Mutations in a minibinder against a Desulfuromonadia response regulator

The target was a putative response regulator from Desulfuromonadia.

Target sequence: MAGTEEITMLLVEDNPDEEFLTRRVLKKFPALSRIDVVKDGVEALRYLTVAENRVPPRFVLLDLKLPRVDGVDVLREMRKREETRDIPVVVLTSSDHERDMEACGKLGAAHFLQKPLDAGRMSEVLNRLGIPARSA

Starting binder sequence: HPRPRPPSYREIEEQAERMFERFERRFERRFRRYRKRGYGSPEDRREFRRFLREYRRRLYEVLFD

In silico complex, binder last:
């Protein structure tokens, strides 16, 4: 009779339009019981490393910016730190530039998705992460 | 306190267009910077336009779904 484990994910996104669109799609997946949002890389690393605040997220949905590699820097820092190096990172990008994908692939990004988020592709990613992906 | 009514089709369409216009401006600024650095072939421009069309299509799918 133990309660169901709550699945928390972290969304890293500074643009309000993109956050709105992404949340609208993520709400279709009831297994994602908590969606925490941070607006930049500093907030993301603080969220991930301040243990007193929360249990680590099951995965991170990480926005990238063109070609200044801002999200790549977040991912790079996550891979350096023991407490975050194994957290799955799904890259959500508005760019189709191969350089962004190559850099994140080298740093062990688990999956790549284009904006606006597609529910079918999100379902596929959740399944690969072992998360129930039935959309409502 | 009155409950919010669901948005009409026209209101959703106007929201979609405003969001797309904001995205398009951000995307065009990135492409302009890319060109100033010596990149941005005609093929790159065609790919940028294709990406904008796909983004708009997906935006509408998300908002009308």
């Amino acid at each position: 009779m133990a309660g169901t484990e709550e699945i928390t994910m972290l969304l890293v996104e500074d643009n309000p339009d993109e956050e709105f669109l992404t949340r609208r799609v993520l709400k279709k997946f009831p297994a994602l019981s908590r969606i925490d949002v941070v607006k930049d890389g500093v907030e993301a690393l603080r969220y991930l490393t301040v243990a007193e605040n929360r249990v680590p997220p099951r995965f991170v949905l990480l926005d990238l910016k063109l070609p200044r590699v801002d999200g790549v820097d977040v991912l790079r820092e996550m891979r350096k730190r023991e407490e975050t190096r194994d957290i799955p990172v799904v890259v959500l990008t508005s760019s189709d530039h191969e350089r962004d994908m190559e850099a994140c692939g080298k740093l062990g990004a688990a999956h790549f998705l284009q904006k606006p988020l597609d529910a079918g592709r999100m379902s596929e990613v959740l399944n690969r992460l072992g998360i129930p992906a039935r959309s409502a | 306190h009155p409950r919010p009514r669901p948005p009409s089709y026209r209101e959703i369409e106007e929201q979609a267009e405003r969001m797309f216009e904001r995205f398009e401006r951000r995307f065009e600024r990135r492409f302009r910077r890319y060109r100033k650095r010596g990149y941005g072939s005609p093929e790159d421009r065609r790919e940028f336009r294709r990406f904008l069309r796909e983004y708009r299509r997906r935006l509408y799918e998300v908002l009308f779904d």

Binding was never measured, and every structure and outcome described here came from computational prediction.

Trial 1 introduced p.Glu28Ser/p.Arg45Leu/p.Phe51Arg into the starting binder, and predicted affinity fell sharply. Binder Phe51 had rested against target Ser94 and Ser95, whereas binder Glu28 and Arg45 had no lasting contacts. The variant could not be placed reliably on the target, leaving the cause uncertain, and the starting design was kept.

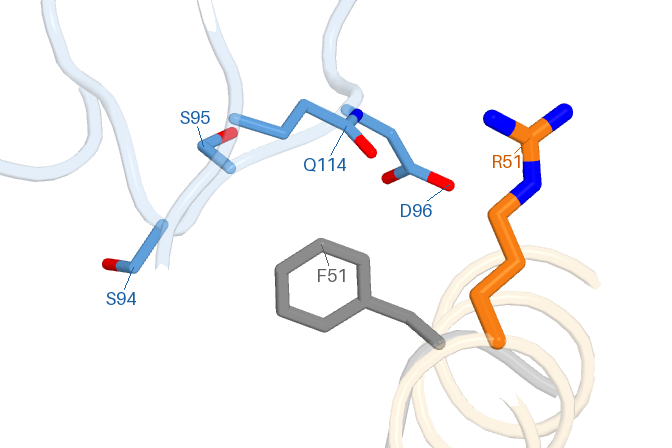
Binder p.Phe51Arg overlaid on the earlier pose, with the old side chain gray, the new one orange, and target Ser94, Ser95, Asp96 and Gln114 blue. The close-ups each come from a single predicted structure, whose polar contacts are dashed; the text goes by what most predictions agree on, which may be fewer bonds.

In trial 2, the p.Glu21Ala/p.Phe51Arg form was predicted to perform far worse than the starting design. Binder Glu21 had no regular partner on the target, and again no dependable pose emerged. The shared mutation suggested that arginine at binder position 51 was poorly tolerated in this background, although neither trial isolated it.

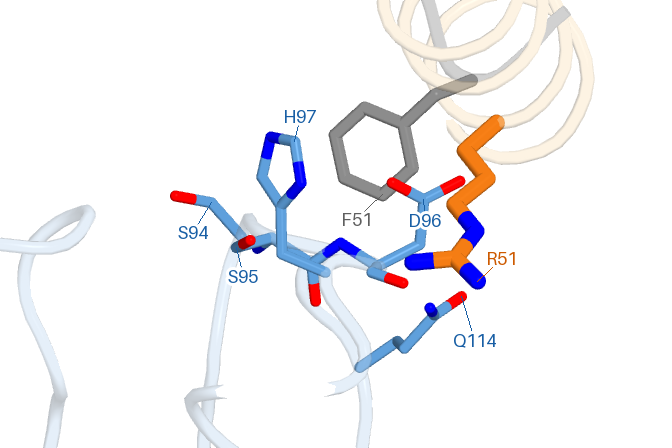
Binder p.Phe51Arg overlaid on the earlier pose, near target Ser94, Ser95, Asp96 and His97.

In trial 3, p.Met19Ile/p.Arg30Asp made the modelled interaction neither stronger nor weaker. In the binder's first helix, Ile19 covered target Asp17, Phe20 and Leu21 as methionine had, and Asp30 formed a salt bridge with target Lys65, which arginine had only brushed. Binder Arg26 switched from target Glu18 to Asp14, and binder Phe23 left target Ser94. Gains and losses may have cancelled, and neither mutation was kept.

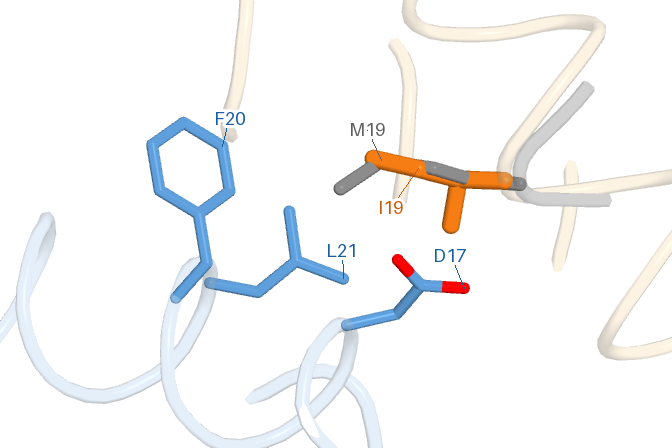
Binder p.Met19Ile beside target Asp17, Phe20 and Leu21.

In trial 4, p.Glu47Gln/p.Phe48Lys/p.Arg58Lys was beneficial for predicted binding and became the best design so far. All three sites lay in the binder's second helix. Lys58 kept arginine's packing against target Pro116, while binder position 48 gave up target His97 and position 47 lost a glancing contact with target Asp96. These contacts did not explain the gain.

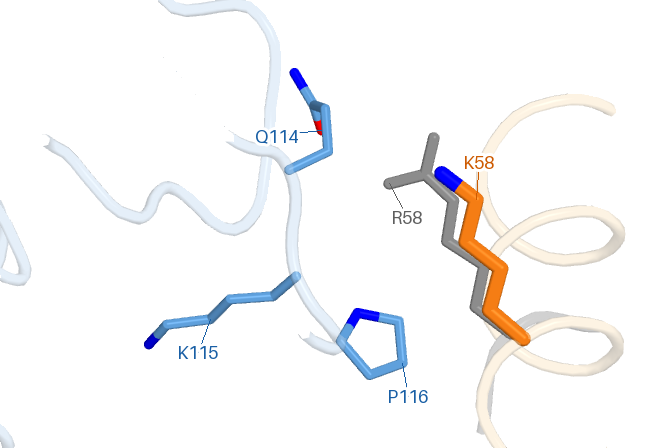
Binder p.Arg58Lys beside target Gln114, Lys115 and Pro116.

In trial 5, the p.Met19Ala/p.Arg26Ala/p.Tyr55Thr mutant looked like a large step backward in the prediction. Binder Met19 had covered target Phe20 and Leu21, and binder Arg26 and Tyr55 had both bonded to target Glu18, with the tyrosine also lying against target Lys115 and Pro116. No convincing complex was found, probably because the shorter side chains removed both packing and polar bonds.

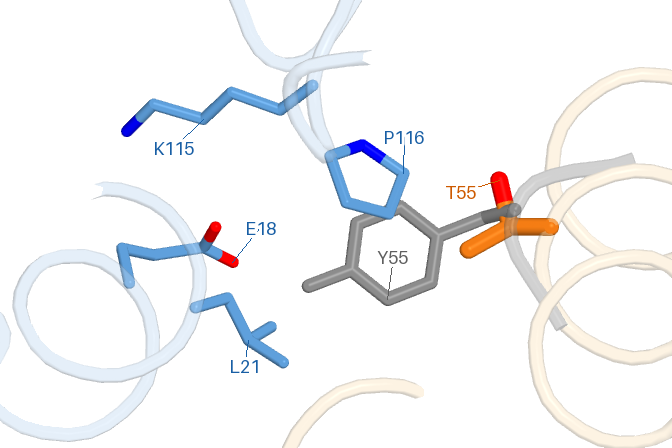
Binder p.Tyr55Thr overlaid on the earlier pose, near target Glu18, Leu21, Lys115 and Pro116.

Trial 6 assessed p.Met19Lys/p.Arg22Asn/p.Phe23Asn, which was predicted to bind much less strongly than the best design so far. The mutations put a charge at the site facing target Phe20 and Leu21, and removed a salt bridge partner for target Asp17 and a ring that had lain against target Ser94. Any of these could have hurt, but the variant's placement was too uncertain to tell.

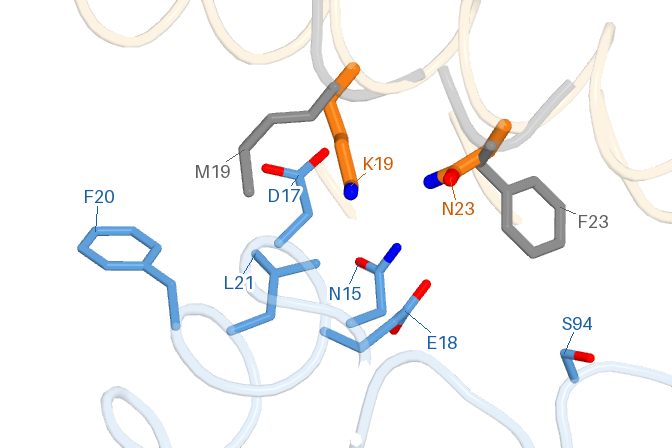
Binder p.Met19Lys/p.Phe23Asn overlaid on the earlier pose, near target Asp17, Phe20, Leu21 and Ser94.

In trial 7, predicted affinity for p.Met19Ile/p.Val62Ile went up, and both mutations were carried forward. Binder Ile19 kept methionine's partners. Binder Ile62 retained valine's contacts with target Leu21, Arg24 and Val25 and also reached target Pro116. Its extra carbon plausibly filled this largely hydrophobic patch better, although that mutation was never tested alone.

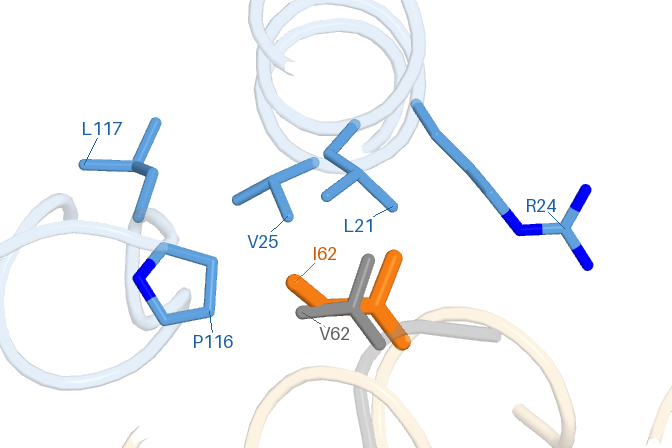
Binder p.Val62Ile among target Leu21, Arg24, Val25 and Pro116.

In trial 8, the p.Ile19Val/p.Phe51Lys/p.Leu63Val form was predicted to perform far worse than the best design so far. Both new valines lost target Phe20, and binder Lys51 only grazed target Asp96, where phenylalanine had packed against target Ser94 and Gln114. The binder shifted and lost its salt bridges to target Asp17 and Glu18. Valine may have been too short to hold the hydrophobic patch.

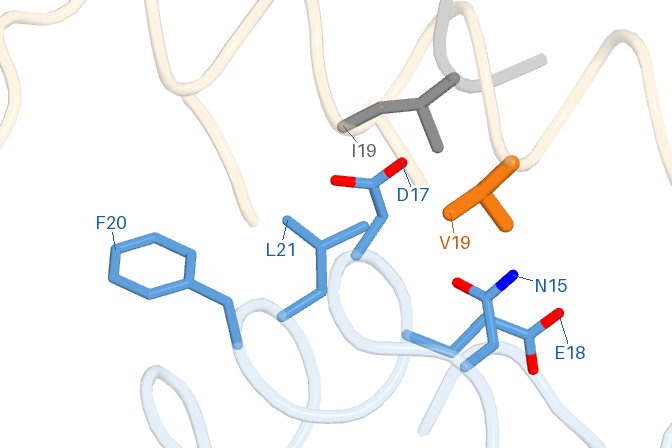
Binder p.Ile19Val beside target Asp17, Glu18, Phe20 and Leu21.

In trial 9, p.Gln15Leu/p.Tyr34Phe/p.Phe51Arg made the modelled interaction weaker. Binder Arg51 traded ring packing for a salt bridge with target Asp96, binder Leu15 touched target Asp17 as well as Phe20, and binder Phe34 lost tyrosine's contact with target His97. The pose moved, separating binder Arg22 and Arg26 from target Asp17 and Glu18, which may have outweighed the new contacts.

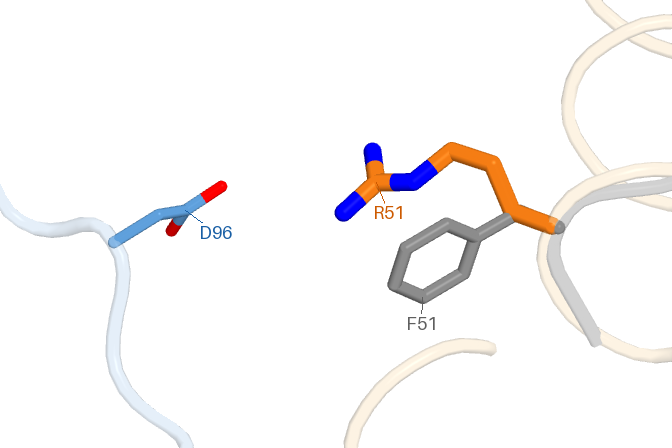
Binder p.Phe51Arg near target Asp96, with the old binder overlaid on the new pose.

In trial 10, p.Arg22Tyr/p.Arg30Ile/p.Tyr34Glu was very harmful to predicted binding. Binder Ile30 still lay against target Lys65, and binder Glu34 added a hydrogen bond to target His97. However, binder Tyr22 rested on target Asn15 in place of the salt bridge to Asp17, and binder Arg26 lost target Glu18. Losing both charge pairs probably cost more than the hydrogen bond returned.

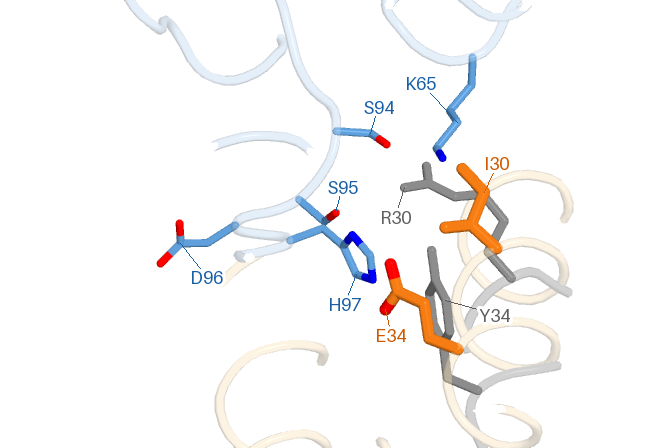
Binder p.Arg30Ile/p.Tyr34Glu near target Lys65, Ser94, Asp96 and His97.

In trial 11, predicted affinity for p.Ile19Thr/p.Phe27His dropped steeply. Binder Thr19 kept target Asp17 but lost Phe20 and Leu21, while binder His27 skimmed target Ser94 instead of packing against Asp96. A small polar side chain at position 19 seemed a poor match for two hydrophobic partners, though the histidine may have contributed.

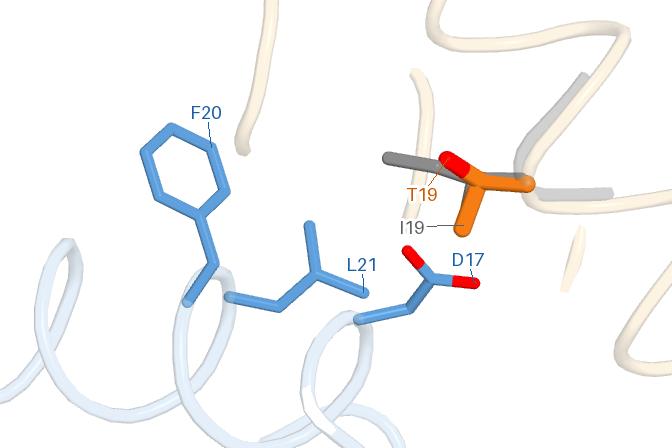
Binder p.Ile19Thr beside target Asp17, Phe20 and Leu21.

In trial 12, the p.Arg26Glu/p.Ile62Thr form performed far worse in the prediction than the best design so far. Reversing the charge at binder position 26 removed the salt bridge to target Glu18 and probably introduced repulsion. Binder Thr62 held on to target Arg24 but lost Leu21, Val25 and Pro116, consistent with that patch preferring a larger, nonpolar side chain.

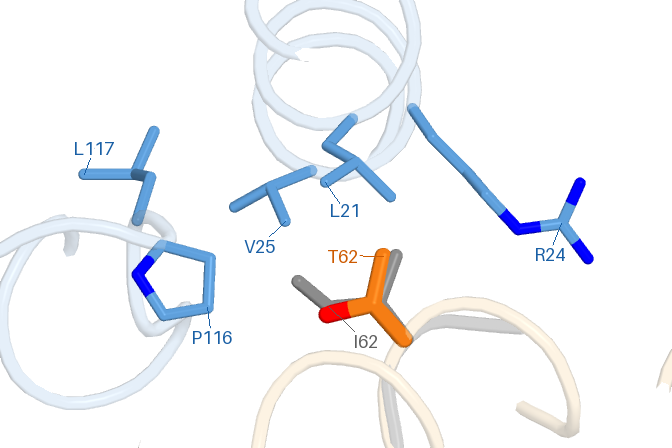
Binder p.Ile62Thr among target Leu21, Arg24, Val25 and Pro116.

In trial 13, p.Phe27Gln/p.Tyr39His/p.Phe51Arg made the modelled interaction stronger, and all three mutations were carried forward. Binder Arg51 left the phenylalanine's partners, target Ser94 and Gln114, for a salt bridge with target Asp96. Binder Phe27 had covered that aspartate, whereas Gln27 hydrogen-bonded to target Ser94. In the binder's loop, His39 lost tyrosine's hydrogen bond to target His97. Every earlier Arg51 variant had retained Phe27, so removing that ring may have let arginine suit this polar target loop, though no variant tested the pair alone.

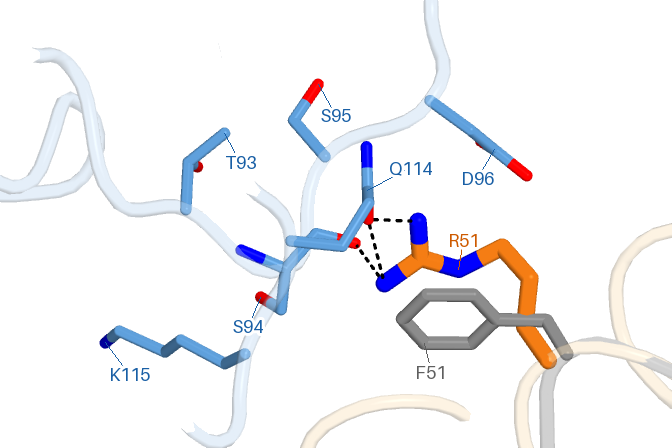
Binder p.Phe51Arg near target Ser94, Ser95, Asp96 and Gln114.

In trial 14, p.Leu59Val/p.Glu61Ala was inconsequential for predicted binding and was not kept. Binder Val59 touched target Leu21 as leucine had, and Ala61 removed a negative charge from beside target Asp118. Either that repulsion mattered little, or its relief was offset by losses such as the bond between binder Gln27 and target Ser94.

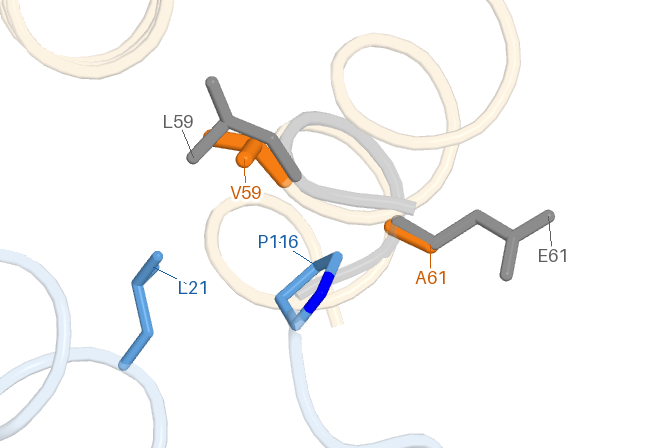
Binder p.Leu59Val/p.Glu61Ala near target Leu21 and Pro116.

In trial 15, the p.Gln15Leu/p.Gln47Lys mutant looked like a step backward for predicted binding. Binder Lys47 lost only a faint contact with target Asp96. Binder Leu15 again spread from target Phe20 onto Asp17, and the pose shifted, with binder Arg18 replacing Arg22 at that aspartate and binder Ile19 leaving target Phe20. Leucine may have drawn the first helix into a less favorable position.

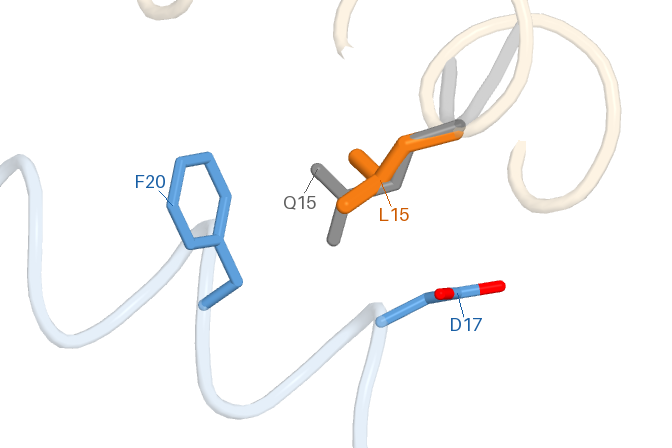
Binder p.Gln15Leu near target Asp17 and Phe20, with the old binder overlaid on the new pose.

Trial 16 assessed p.Arg22Ser/p.Arg26Tyr/p.Leu63Asn, which was expected to bind far less strongly than the best design so far. The two binder arginines had paired with target Asp17 and Glu18, and binder Leu63 had covered target Phe20 and Leu21. The variant had no trustworthy placement, plausibly because charged and hydrophobic anchors went together.

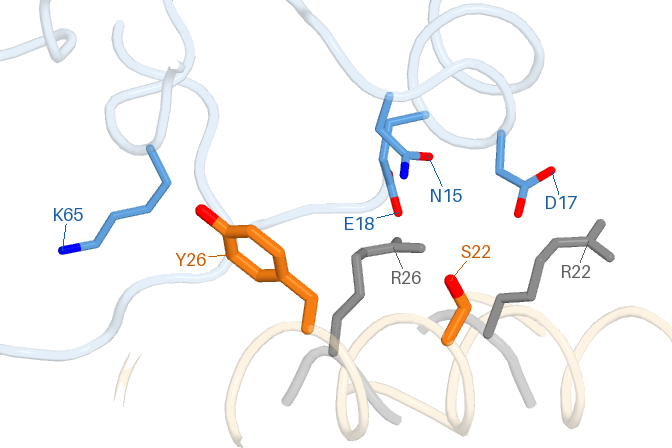
Binder p.Arg22Ser/p.Arg26Tyr overlaid on the earlier pose, near target Asn15, Asp17, Glu18 and Lys65.

In trial 17, predicted affinity for p.Gln15Leu/p.Arg33Glu/p.Arg51Phe went far down. Restoring phenylalanine at binder position 51 exchanged the salt bridge to target Asp96 for a marginal contact with target Gln114. Binder position 33 had no persistent contact before or after. The pose shifted, as in every Leu15 variant, so displacement and the lost charge pair probably both contributed.

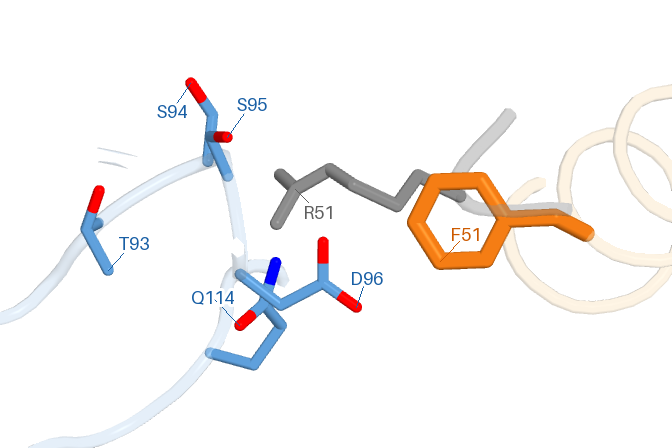
Binder p.Arg51Phe near target Ser94, Ser95, Asp96 and Gln114.

In trial 18, the p.Phe23Gln/p.Arg26His/p.Tyr34Leu form was predicted to perform worse than the best design so far. The three binder positions lost their respective contacts with target Ser94, Glu18 and His97, and binder Arg51 lost its salt bridge to target Asp96. Histidine, shorter than arginine and mostly uncharged, was probably a poor partner for glutamate, but its share of the loss was unclear.

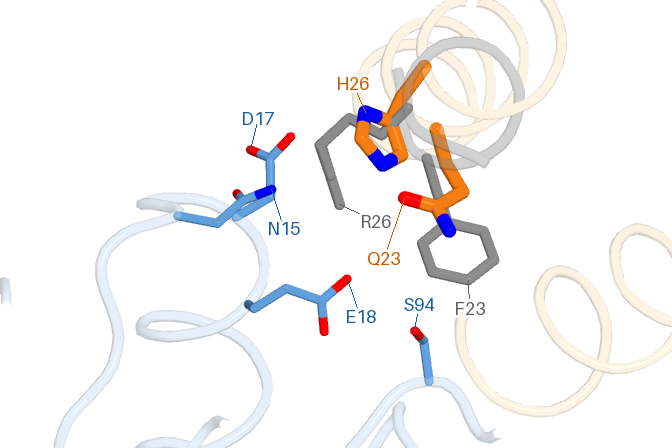
Binder p.Phe23Gln/p.Arg26His near target Asn15, Asp17, Glu18 and Ser94.

In trial 19, p.Arg26Tyr/p.Arg37Glu/p.Arg51Lys made the computed interaction weaker. Binder Tyr26 lost the salt bridge to target Glu18, and binder Lys51 touched target Asp96 without forming arginine's salt bridge. Binder position 37 had no regular partner in either form. Arginine's reach and broad charged tip may have mattered at both interface sites.

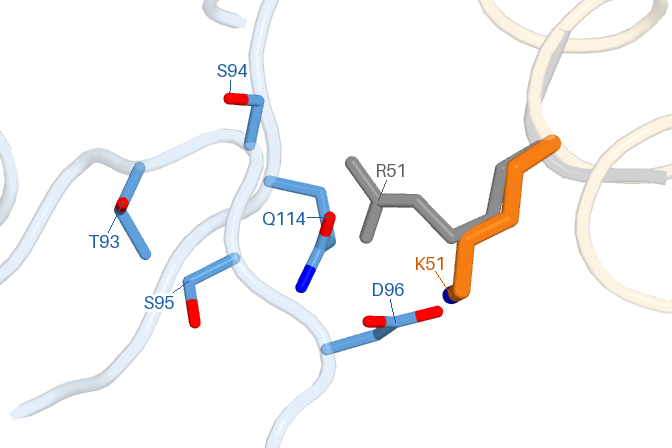
Binder p.Arg51Lys near target Ser94, Ser95, Asp96 and Gln114.

The best design overall came from trial 13 and was predicted to bind far better than the start. It carried p.Met19Ile/p.Phe27Gln/p.Tyr39His/p.Glu47Gln/p.Phe48Lys/p.Phe51Arg/p.Arg58Lys/p.Val62Ile.

Final binder sequence: HPRPRPPSYREIEEQAERIFERFERRQERRFRRYRKRGHGSPEDRRQKRRRLREYRRKLYEILFD

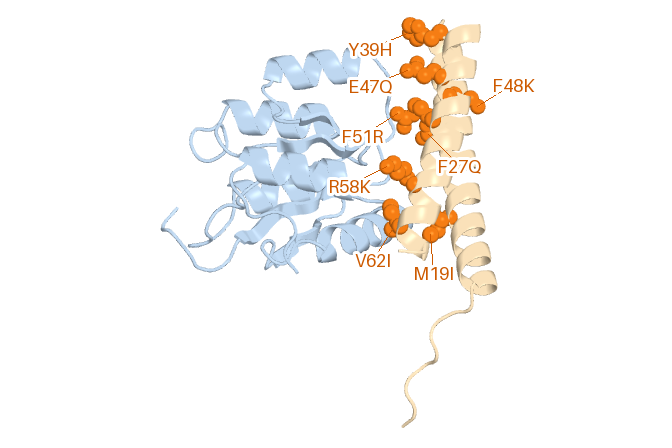
The whole final complex, with the target pale blue, the binder pale orange, and side chains that differ from the start as orange spheres.

The predictions favored sizeable nonpolar side chains over target Phe20, Leu21, Val25 and Pro116, supplied by binder Ile19, Ile62 and Leu63, with leucine or valine tolerated at position 59. Beside that patch, they favored binder Arg22 and Arg26 opposite target Asp17 and Glu18, and binder Tyr55 bonding to target Glu18 while packing against Lys115 and Pro116. At the target's polar loop, they favored binder Gln27 and Arg51 together, facing target Ser94 and Asp96, with the rings of binder Phe23 and Tyr34 against target Ser94 and His97.

The predictions disfavored variants with small or polar residues at binder positions 19, 62 or 63, any tested replacement of Arg22 or Arg26, leucine at position 15, or Arg51 alongside Phe27. Because every trial combined mutations, these preferences for single positions remained inferences.